Minibinder variants against the transcriptional repressor SdpR

The target was the transcriptional repressor SdpR from Actinomycetes.

Target sequence: MSTTVASTFAALGDPVRRTIVDRLAESDATVGELVALFDISFQAVSQHVAVLERATLVSRHRVGRTRRVRLEPQPLDEALTWMESRRQRLEERYRRLDAVLADMADDAGPDTTARPDTTPLPDTMGRPGRASTATSTKETKK

Starting binder, the first parent: SDEEEDRILDELIQRSSEIISRIEAPGVEEVAAELFRELEDLRRIERELAKRGNDADEVRDLLEEAERWLREAIA

Predicted starting complex, target first:
């Protein structure tokens, strides 16, 4: 249970707020600069910024005479970690199933087109791969 | 201090939004004089902060929008 993660998802459920976050990912901005992105009232955008600030996704800070809105990375990092944890648990469940199925199928191979050398998977566990792995997985389950 | 002035600016933002909600509510014509007085009070505070070098642009823009909407609502 993470109230910070829940607040982040709730705040990012609105497309205007996601657009604001996308813009702030490039650079800090005044509220006036954010309003220029939309065809809605200044008050509506100011209120969206307040929602993001309440969720701690953004903050206002001074740069000289101006107050600018800044994207805060920590709530995004926490939500990302929460999502990746669930994804990793799912992947681990699939790996265990695949291992069981491989053990059951050892002696049932009518296809003798031999590929005798199968290199084991890399031993870099839990390390995210920098190299893109193109997965052409066909879902033919019916 | 900058922190106290920032707190005042944040309070003005919230109060401006509350006034805008009242402008959008039914019966705005009955309370228009009250809303104009509240807007003028907030604009006075905003102008004082701006004279001290604080950027009150967000508050100023909210208050100008609210006044425009109030005038339109009772026209």
């Amino acid at each position: 249970m993470s109230t910070t993660v829940a607040s982040t998802f709730a705040a990012l459920g609105d497309p205007v707020r996601r657009t604001i976050v996308d813009r702030l990912a490039e650079s800090d901005a005044t509220v006036g600069e954010l309003v220029a992105l939309f065809d809605i009232s200044f008050q509506a955008v100011s209120q969206h910024v307040a929602v993001l600030e309440r969720a701690t996704l953004v903050s206002r800070h001074r740069v000289g005479r101006t107050r600018r809105v800044r994207l805060e990375p920590q709530p995004l990092d926490e939500a990302l970690t929460w999502m990746e944890s669930r994804r990793q648990r799912l992947e681990e469940r699939y790996r265990r199933l695949d291992a069981v199925l491989a053990d059951m199928a050892d002696d049932a191979g009518p296809d003798t087109t031999a590929r005798p050398d199968t290199t084991p998977l890399p031993d870099t566990m839990g390390r995210p791969g920098r190299a893109s792995t193109a997965t052409s997985t066909k879902e033919t389950k019916k | 201090s900058d922190e106290e002035e920032d707190r005042i600016l944040d309070e003005l933002i919230q109060r401006s939004s509350e006034i805008i909600s009242r402008i959008e509510a039914p019966g705005v014509e009955e309370v228009a004089a009250e809303l104009f007085r509240e807007l003028e009070d907030l604009r006075r505070i905003e102008r004082e902060l701006a004279k001290r070098g604080n950027d009150a642009d967000e508050v100023r823009d909210l208050l100008e929008e609210a006044e425009r909407w109030l005038r339109e609502a009772i026209a």

All structures and outcomes below were computed, and none was tested by experiment.

The first variant was Glu5→Gly/Glu58→Pro. Binder Glu5, in helix 1, only grazed target Arg62. Binder Glu58, in helix 3, lay against target Val31 and Phe42, hydrogen-bonded to Ser46 and formed a salt bridge with Arg60. With both mutations in place, the binder was predicted to bind far worse than the parent and could not be placed reliably. Proline removes the carboxylate and both new residues tend to destabilize helices, so either mutation may have contributed.

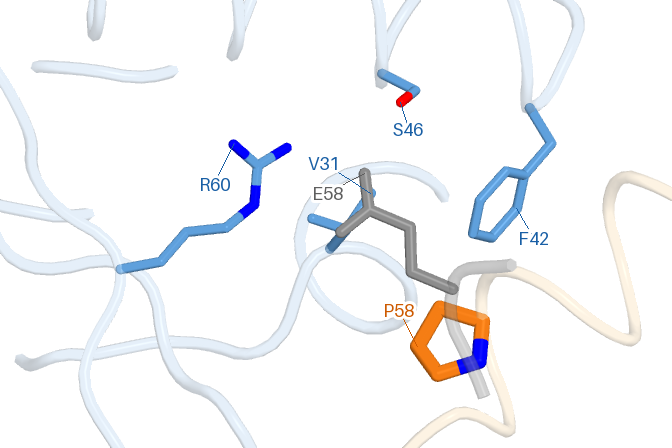
Glu58→Pro overlaid on the parent's pose, with the old side chain gray, the new one orange, and target Val31, Phe42, Ser46 and Arg60 blue. These views use one predicted model apiece and draw its polar contacts as dashes; the discussion ignores those that don't recur across predictions.

Asp2→Glu/Leu39→Val changed a helix 1 residue resting against target Arg62 and a helix 2 residue with no consistent target contact. The result was expected to be a far inferior binder, and its position was uncertain. Valine might have weakened the binder's helical fold, but neither mutation was tried alone.

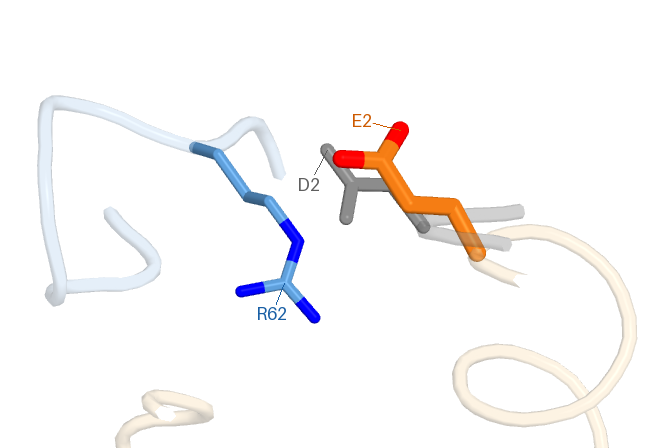
Asp2→Glu overlaid on the parent's pose, beside target Arg62.

Glu58→Thr altered only the binder glutamate that touched target Val31, Phe42, Ser46 and Arg60. The modelled interface was far less stable, with no well-defined arrangement. Threonine is short and neutral, so, like proline, it probably could not replace an acid reaching both the serine and the arginine.

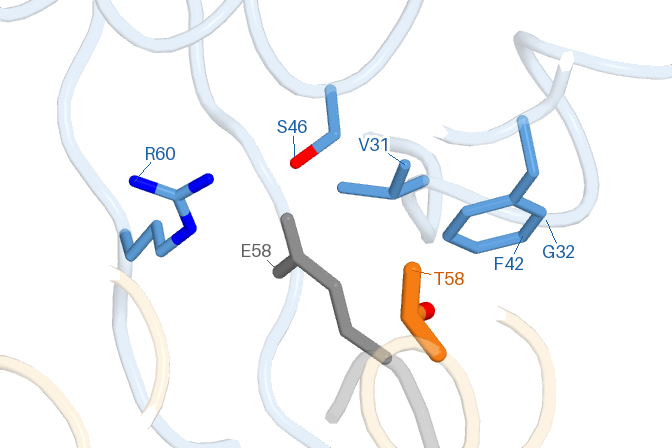
Glu58→Thr overlaid on the parent's pose, among target Val31, Phe42, Ser46 and Arg60.

Gly53→Gln added a side chain in the binder loop after helix 2, where glycine had brushed target Arg65. Versus the parent, predicted binding was far worse, and no dependable complex emerged. Glycine allows backbone angles that other residues resist, and the turn may have needed that freedom.

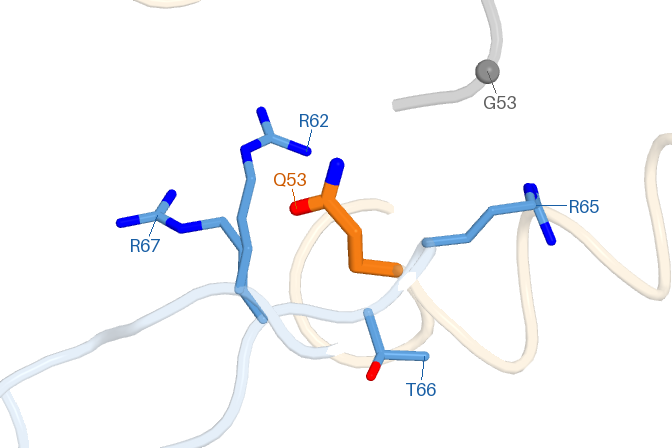
Gly53→Gln overlaid on the parent's pose, near target Arg62, Arg65, Thr66 and Arg67.

Leu62→His replaced a leucine in binder helix 3 that nestled against target Phe42, Gln43 and Ser46. The computed verdict was strongly detrimental, and the binding geometry was unresolved. A rigid, polar ring probably suited the surface beside the phenylalanine less well than an aliphatic side chain.

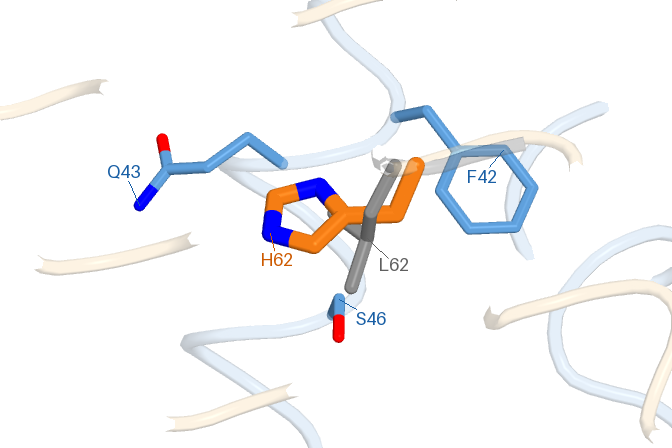
Leu62→His overlaid on the parent's pose, with target Phe42, Gln43 and Ser46.

Ile13→Glu put an acid into binder helix 1, where isoleucine had lightly touched target Ser46, Arg60 and Arg67. Predicted binding was greatly weakened relative to the parent, with no trustworthy placement. Although two arginines lay nearby, the position may have been too enclosed for a charge, or its nonpolar bulk may have supported the binder's helices.

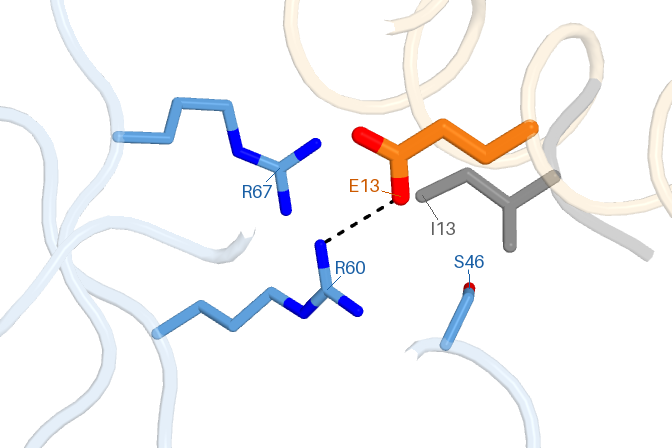
Ile13→Glu with target Ser46, Arg60 and Arg67.

Glu5→Met exchanged the binder acid that grazed target Arg62 for a nonpolar residue. With methionine in place, the binder was predicted to bind far worse and had no clear position on the target. So faint a contact did not explain so large an effect, though longer-range attraction to the target's arginines may have mattered.

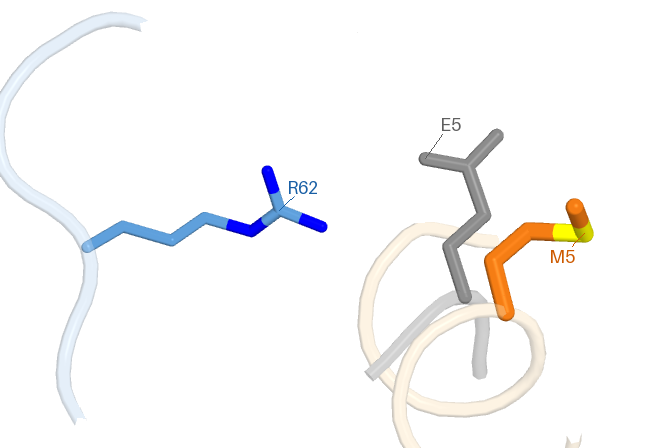
Glu5→Met overlaid on the parent's pose, beside target Arg62.

Asp55→Glu/Glu58→Arg lengthened one binder acid and reversed the charge of another. Asp55, in the loop, had lain against target Arg65 and Thr66, sharing a backbone hydrogen bond with the former, while Glu58 had paired with target Arg60. The variant was expected to prove far inferior, and its contacts could not be assigned. Repulsion between the new arginine and target Arg60 was a likely cause, although the loop mutation's share was unknown.

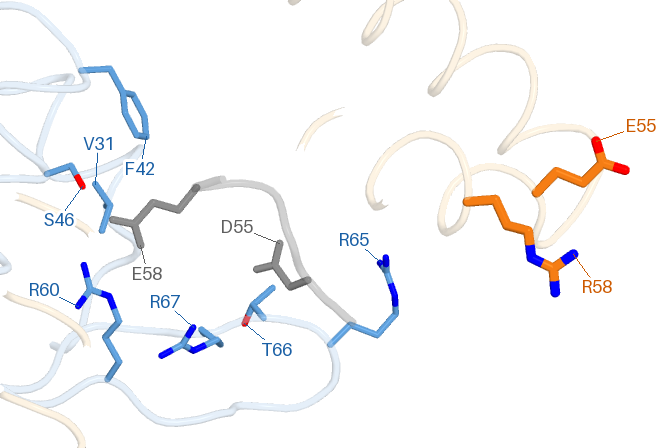
Asp55→Glu/Glu58→Arg overlaid on the parent's pose, with target residues including Phe42, Arg60, Arg65 and Thr66.

Leu9→His changed a binder helix 1 residue that leaned on target Arg67. The modelled interface was about as stable as before, and the starting design remained the parent. Histidine still lay against Arg67. Binder Asp2 and Glu5 gained salt bridges to target Arg62, and the backbone of binder Ala50 gained a hydrogen bond to target Arg65. Meanwhile, binder Asp10 lost its salt bridge to target Arg67, and binder Asn54 its hydrogen bond to target Arg62. These changes may have cancelled out.

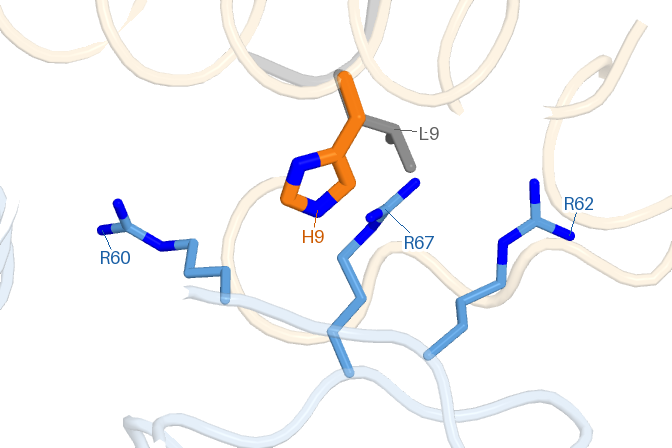
Leu9→His with target Arg60, Arg62 and Arg67.

Glu5→Asp shortened the binder side chain at the fringe of target Arg62 while keeping its charge. It was predicted to bind better than the parent and became the new parent. Aspartate also only skimmed Arg62, so the contacts did not account for the gain. Together with the methionine and glycine variants, it suggested a preference for negative charge here.

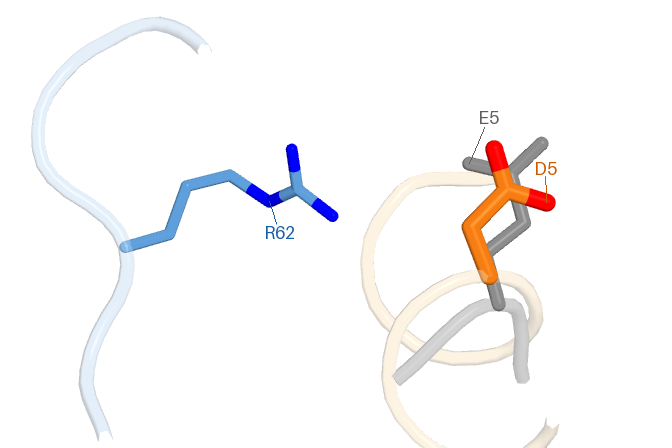
Glu5→Asp beside target Arg62.

Leu9→Ser/Leu62→Lys replaced two binder leucines, the first touching target Arg67 and the second target Phe42, Gln43 and Ser46. The pair was computed to be highly detrimental, leaving no convincing bound arrangement. Lysine beside the target phenylalanine may have been unfavorable for much the same reason as histidine, but serine's smaller surface could also have contributed.

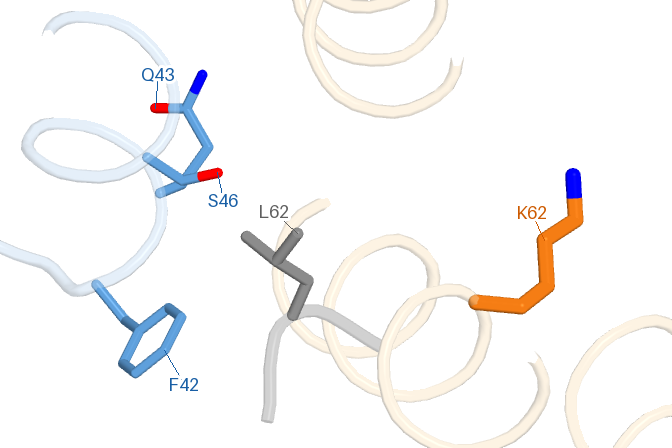
Leu62→Lys overlaid on the parent's pose, with target Phe42, Gln43 and Ser46.

Asp2→Thr/Leu62→Glu removed a binder acid next to target Arg62 and introduced one where leucine had met target Phe42, Gln43 and Ser46. Predicted binding fell far below the parent's, and the complex was poorly defined. The mutations were not separated, but every polar replacement of binder Leu62 had come with a large loss, consistent with a need for hydrophobic packing.

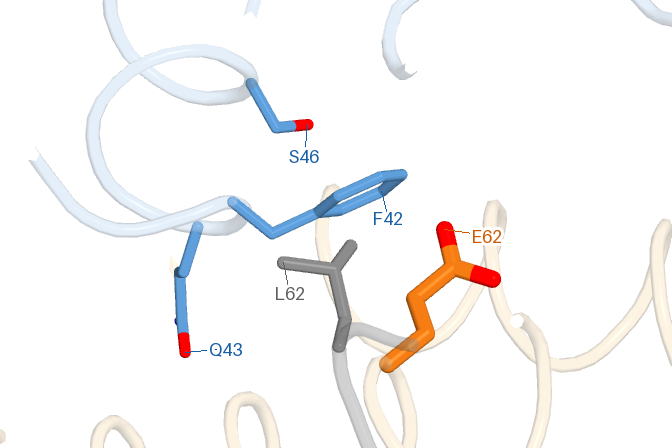
Leu62→Glu with target Phe42, Gln43 and Ser46.

Arg52→Tyr changed the end of binder helix 2, where arginine made no persistent contact with the target. With tyrosine in place, the binder was predicted to bind far worse and could not be positioned with confidence. The interface contacts offered no explanation, though an effect on the adjoining loop was possible.

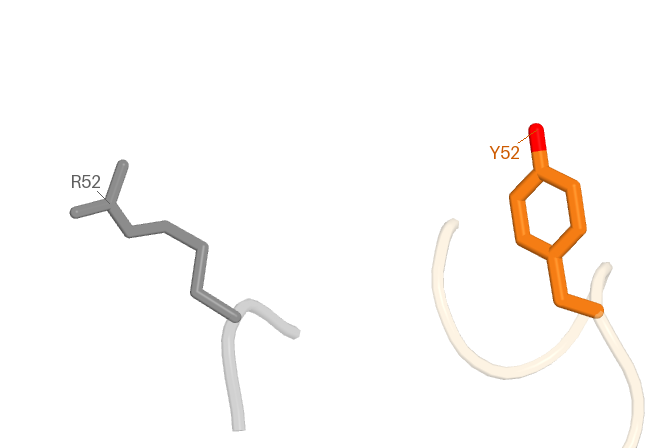
Arg52→Tyr overlaid on the parent's pose, with no target residue near enough to draw.

Ile20→Phe enlarged a binder helix 1 residue that rested on target Gln43. The variant was expected to be a far superior binder and became the parent, carrying Asp5 with it. Phenylalanine still rested on Gln43, perhaps covering the glutamine more fully with its flat ring. Elsewhere, binder Asp55 traded its backbone hydrogen bond with target Arg65 for a hydrogen bond to the backbone of target Arg67, and binder Trp69 lost contact with target Ser41. A small shift in the binder's seating may therefore also have helped.

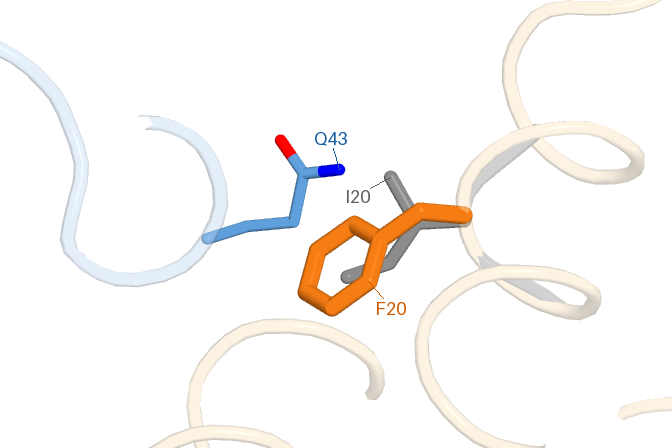
Ile20→Phe beside target Gln43.

Asp6→Glu/Asp61→Gln lengthened two binder side chains. Asp6, in helix 1, had formed salt bridges with target Arg62 and Arg67, and Asp61, in helix 3, had touched target Phe42. The modelled interface was more stable, and both mutations were carried forward. Glu6 concentrated on target Arg67 through packing, a salt bridge and a backbone hydrogen bond, while Gln61 stayed against Phe42. Binder Asp2 lost packing and a backbone hydrogen bond with target Arg62, binder Asn54 lost its hydrogen bond to the same arginine, and binder Asp10 came near the like-charged target Glu53. Longer reach at position 6, a neutral amide beside the aromatic ring, or both may have outweighed those costs.

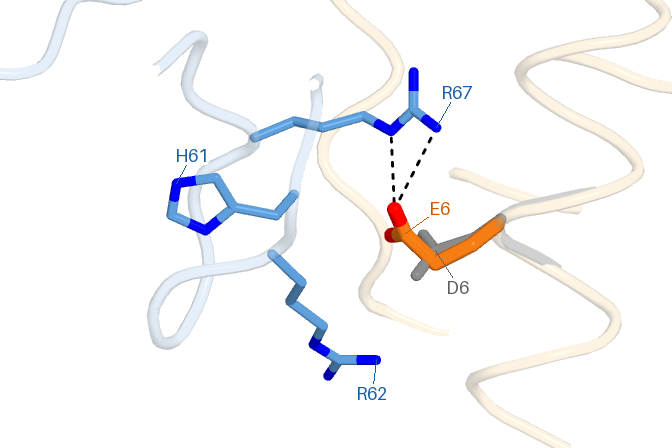
Asp6→Glu with target His61, Arg62 and Arg67.

Ile13→Ala trimmed a binder side chain that, in this parent, sat against target Arg60. Versus the parent, it was predicted to bind far worse and was not kept. Alanine made no lasting target contact. Binder Glu6 lost its backbone hydrogen bond to target Arg67 but gained a salt bridge to target Arg62, and binder Asn54 regained its hydrogen bond to Arg62. With the earlier glutamate variant, this suggested that position 13 needed both bulk and hydrophobic character.

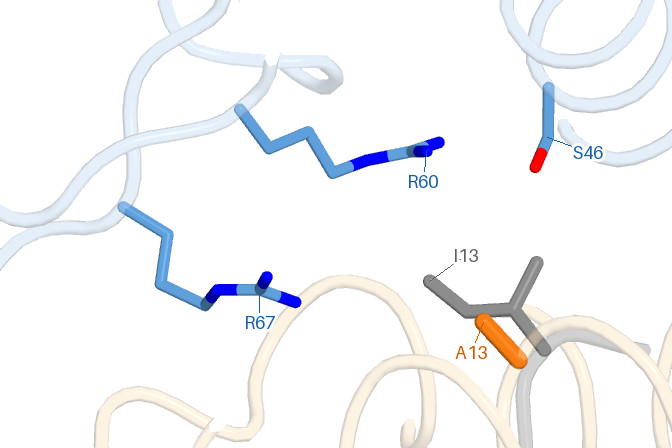
Ile13→Ala with target Ser46, Arg60 and Arg67.

The best design overall carried Glu5→Asp/Asp6→Glu/Ile20→Phe/Asp61→Gln. It was predicted to bind far better than the starting binder, and its interface was modelled with confidence.

Final sequence: SDEEDERILDELIQRSSEIFSRIEAPGVEEVAAELFRELEDLRRIERELAKRGNDADEVRQLLEEAERWLREAIA

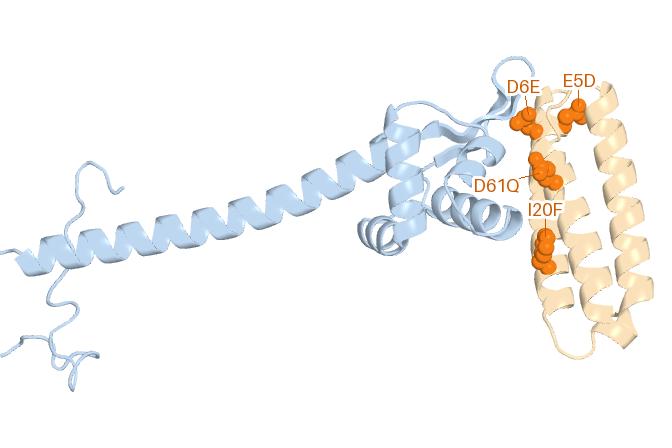
The final complex, with the target pale blue, the binder pale orange and the side chains that differ from the start as orange spheres.

The predictions favored a binder that combined hydrophobic packing around target Phe42 and Gln43 with acids facing target Arg60, Arg62 and Arg67. On binder helix 3, this meant a long acid at position 58, reaching target Ser46 and Arg60, and leucine at 62, with binder Gln61 and Glu65 also lying against Phe42. On helix 1, it meant an aromatic ring at 20 against target Gln43, a bulky nonpolar residue at 13 against target Arg60, and acids at 2, 5, 6 and 10 near the arginines. Of those acids, only position 5 was varied alone, and aspartate was preferred there. Binder Glu6 and Gln61 were supported only as a pair, and position 9 accepted leucine or histidine. Hydrogen bonds from binder Ser17 to target Gln47 and from binder Asp55 to the backbone of target Arg67 added polar support.

The predictions disfavored losing the acid at binder position 5 or 58, placing polar or charged residues at 62, and shrinking or charging position 13. They also favored leaving binder Arg52 and Gly53 unchanged, although these made little or no contact with the target.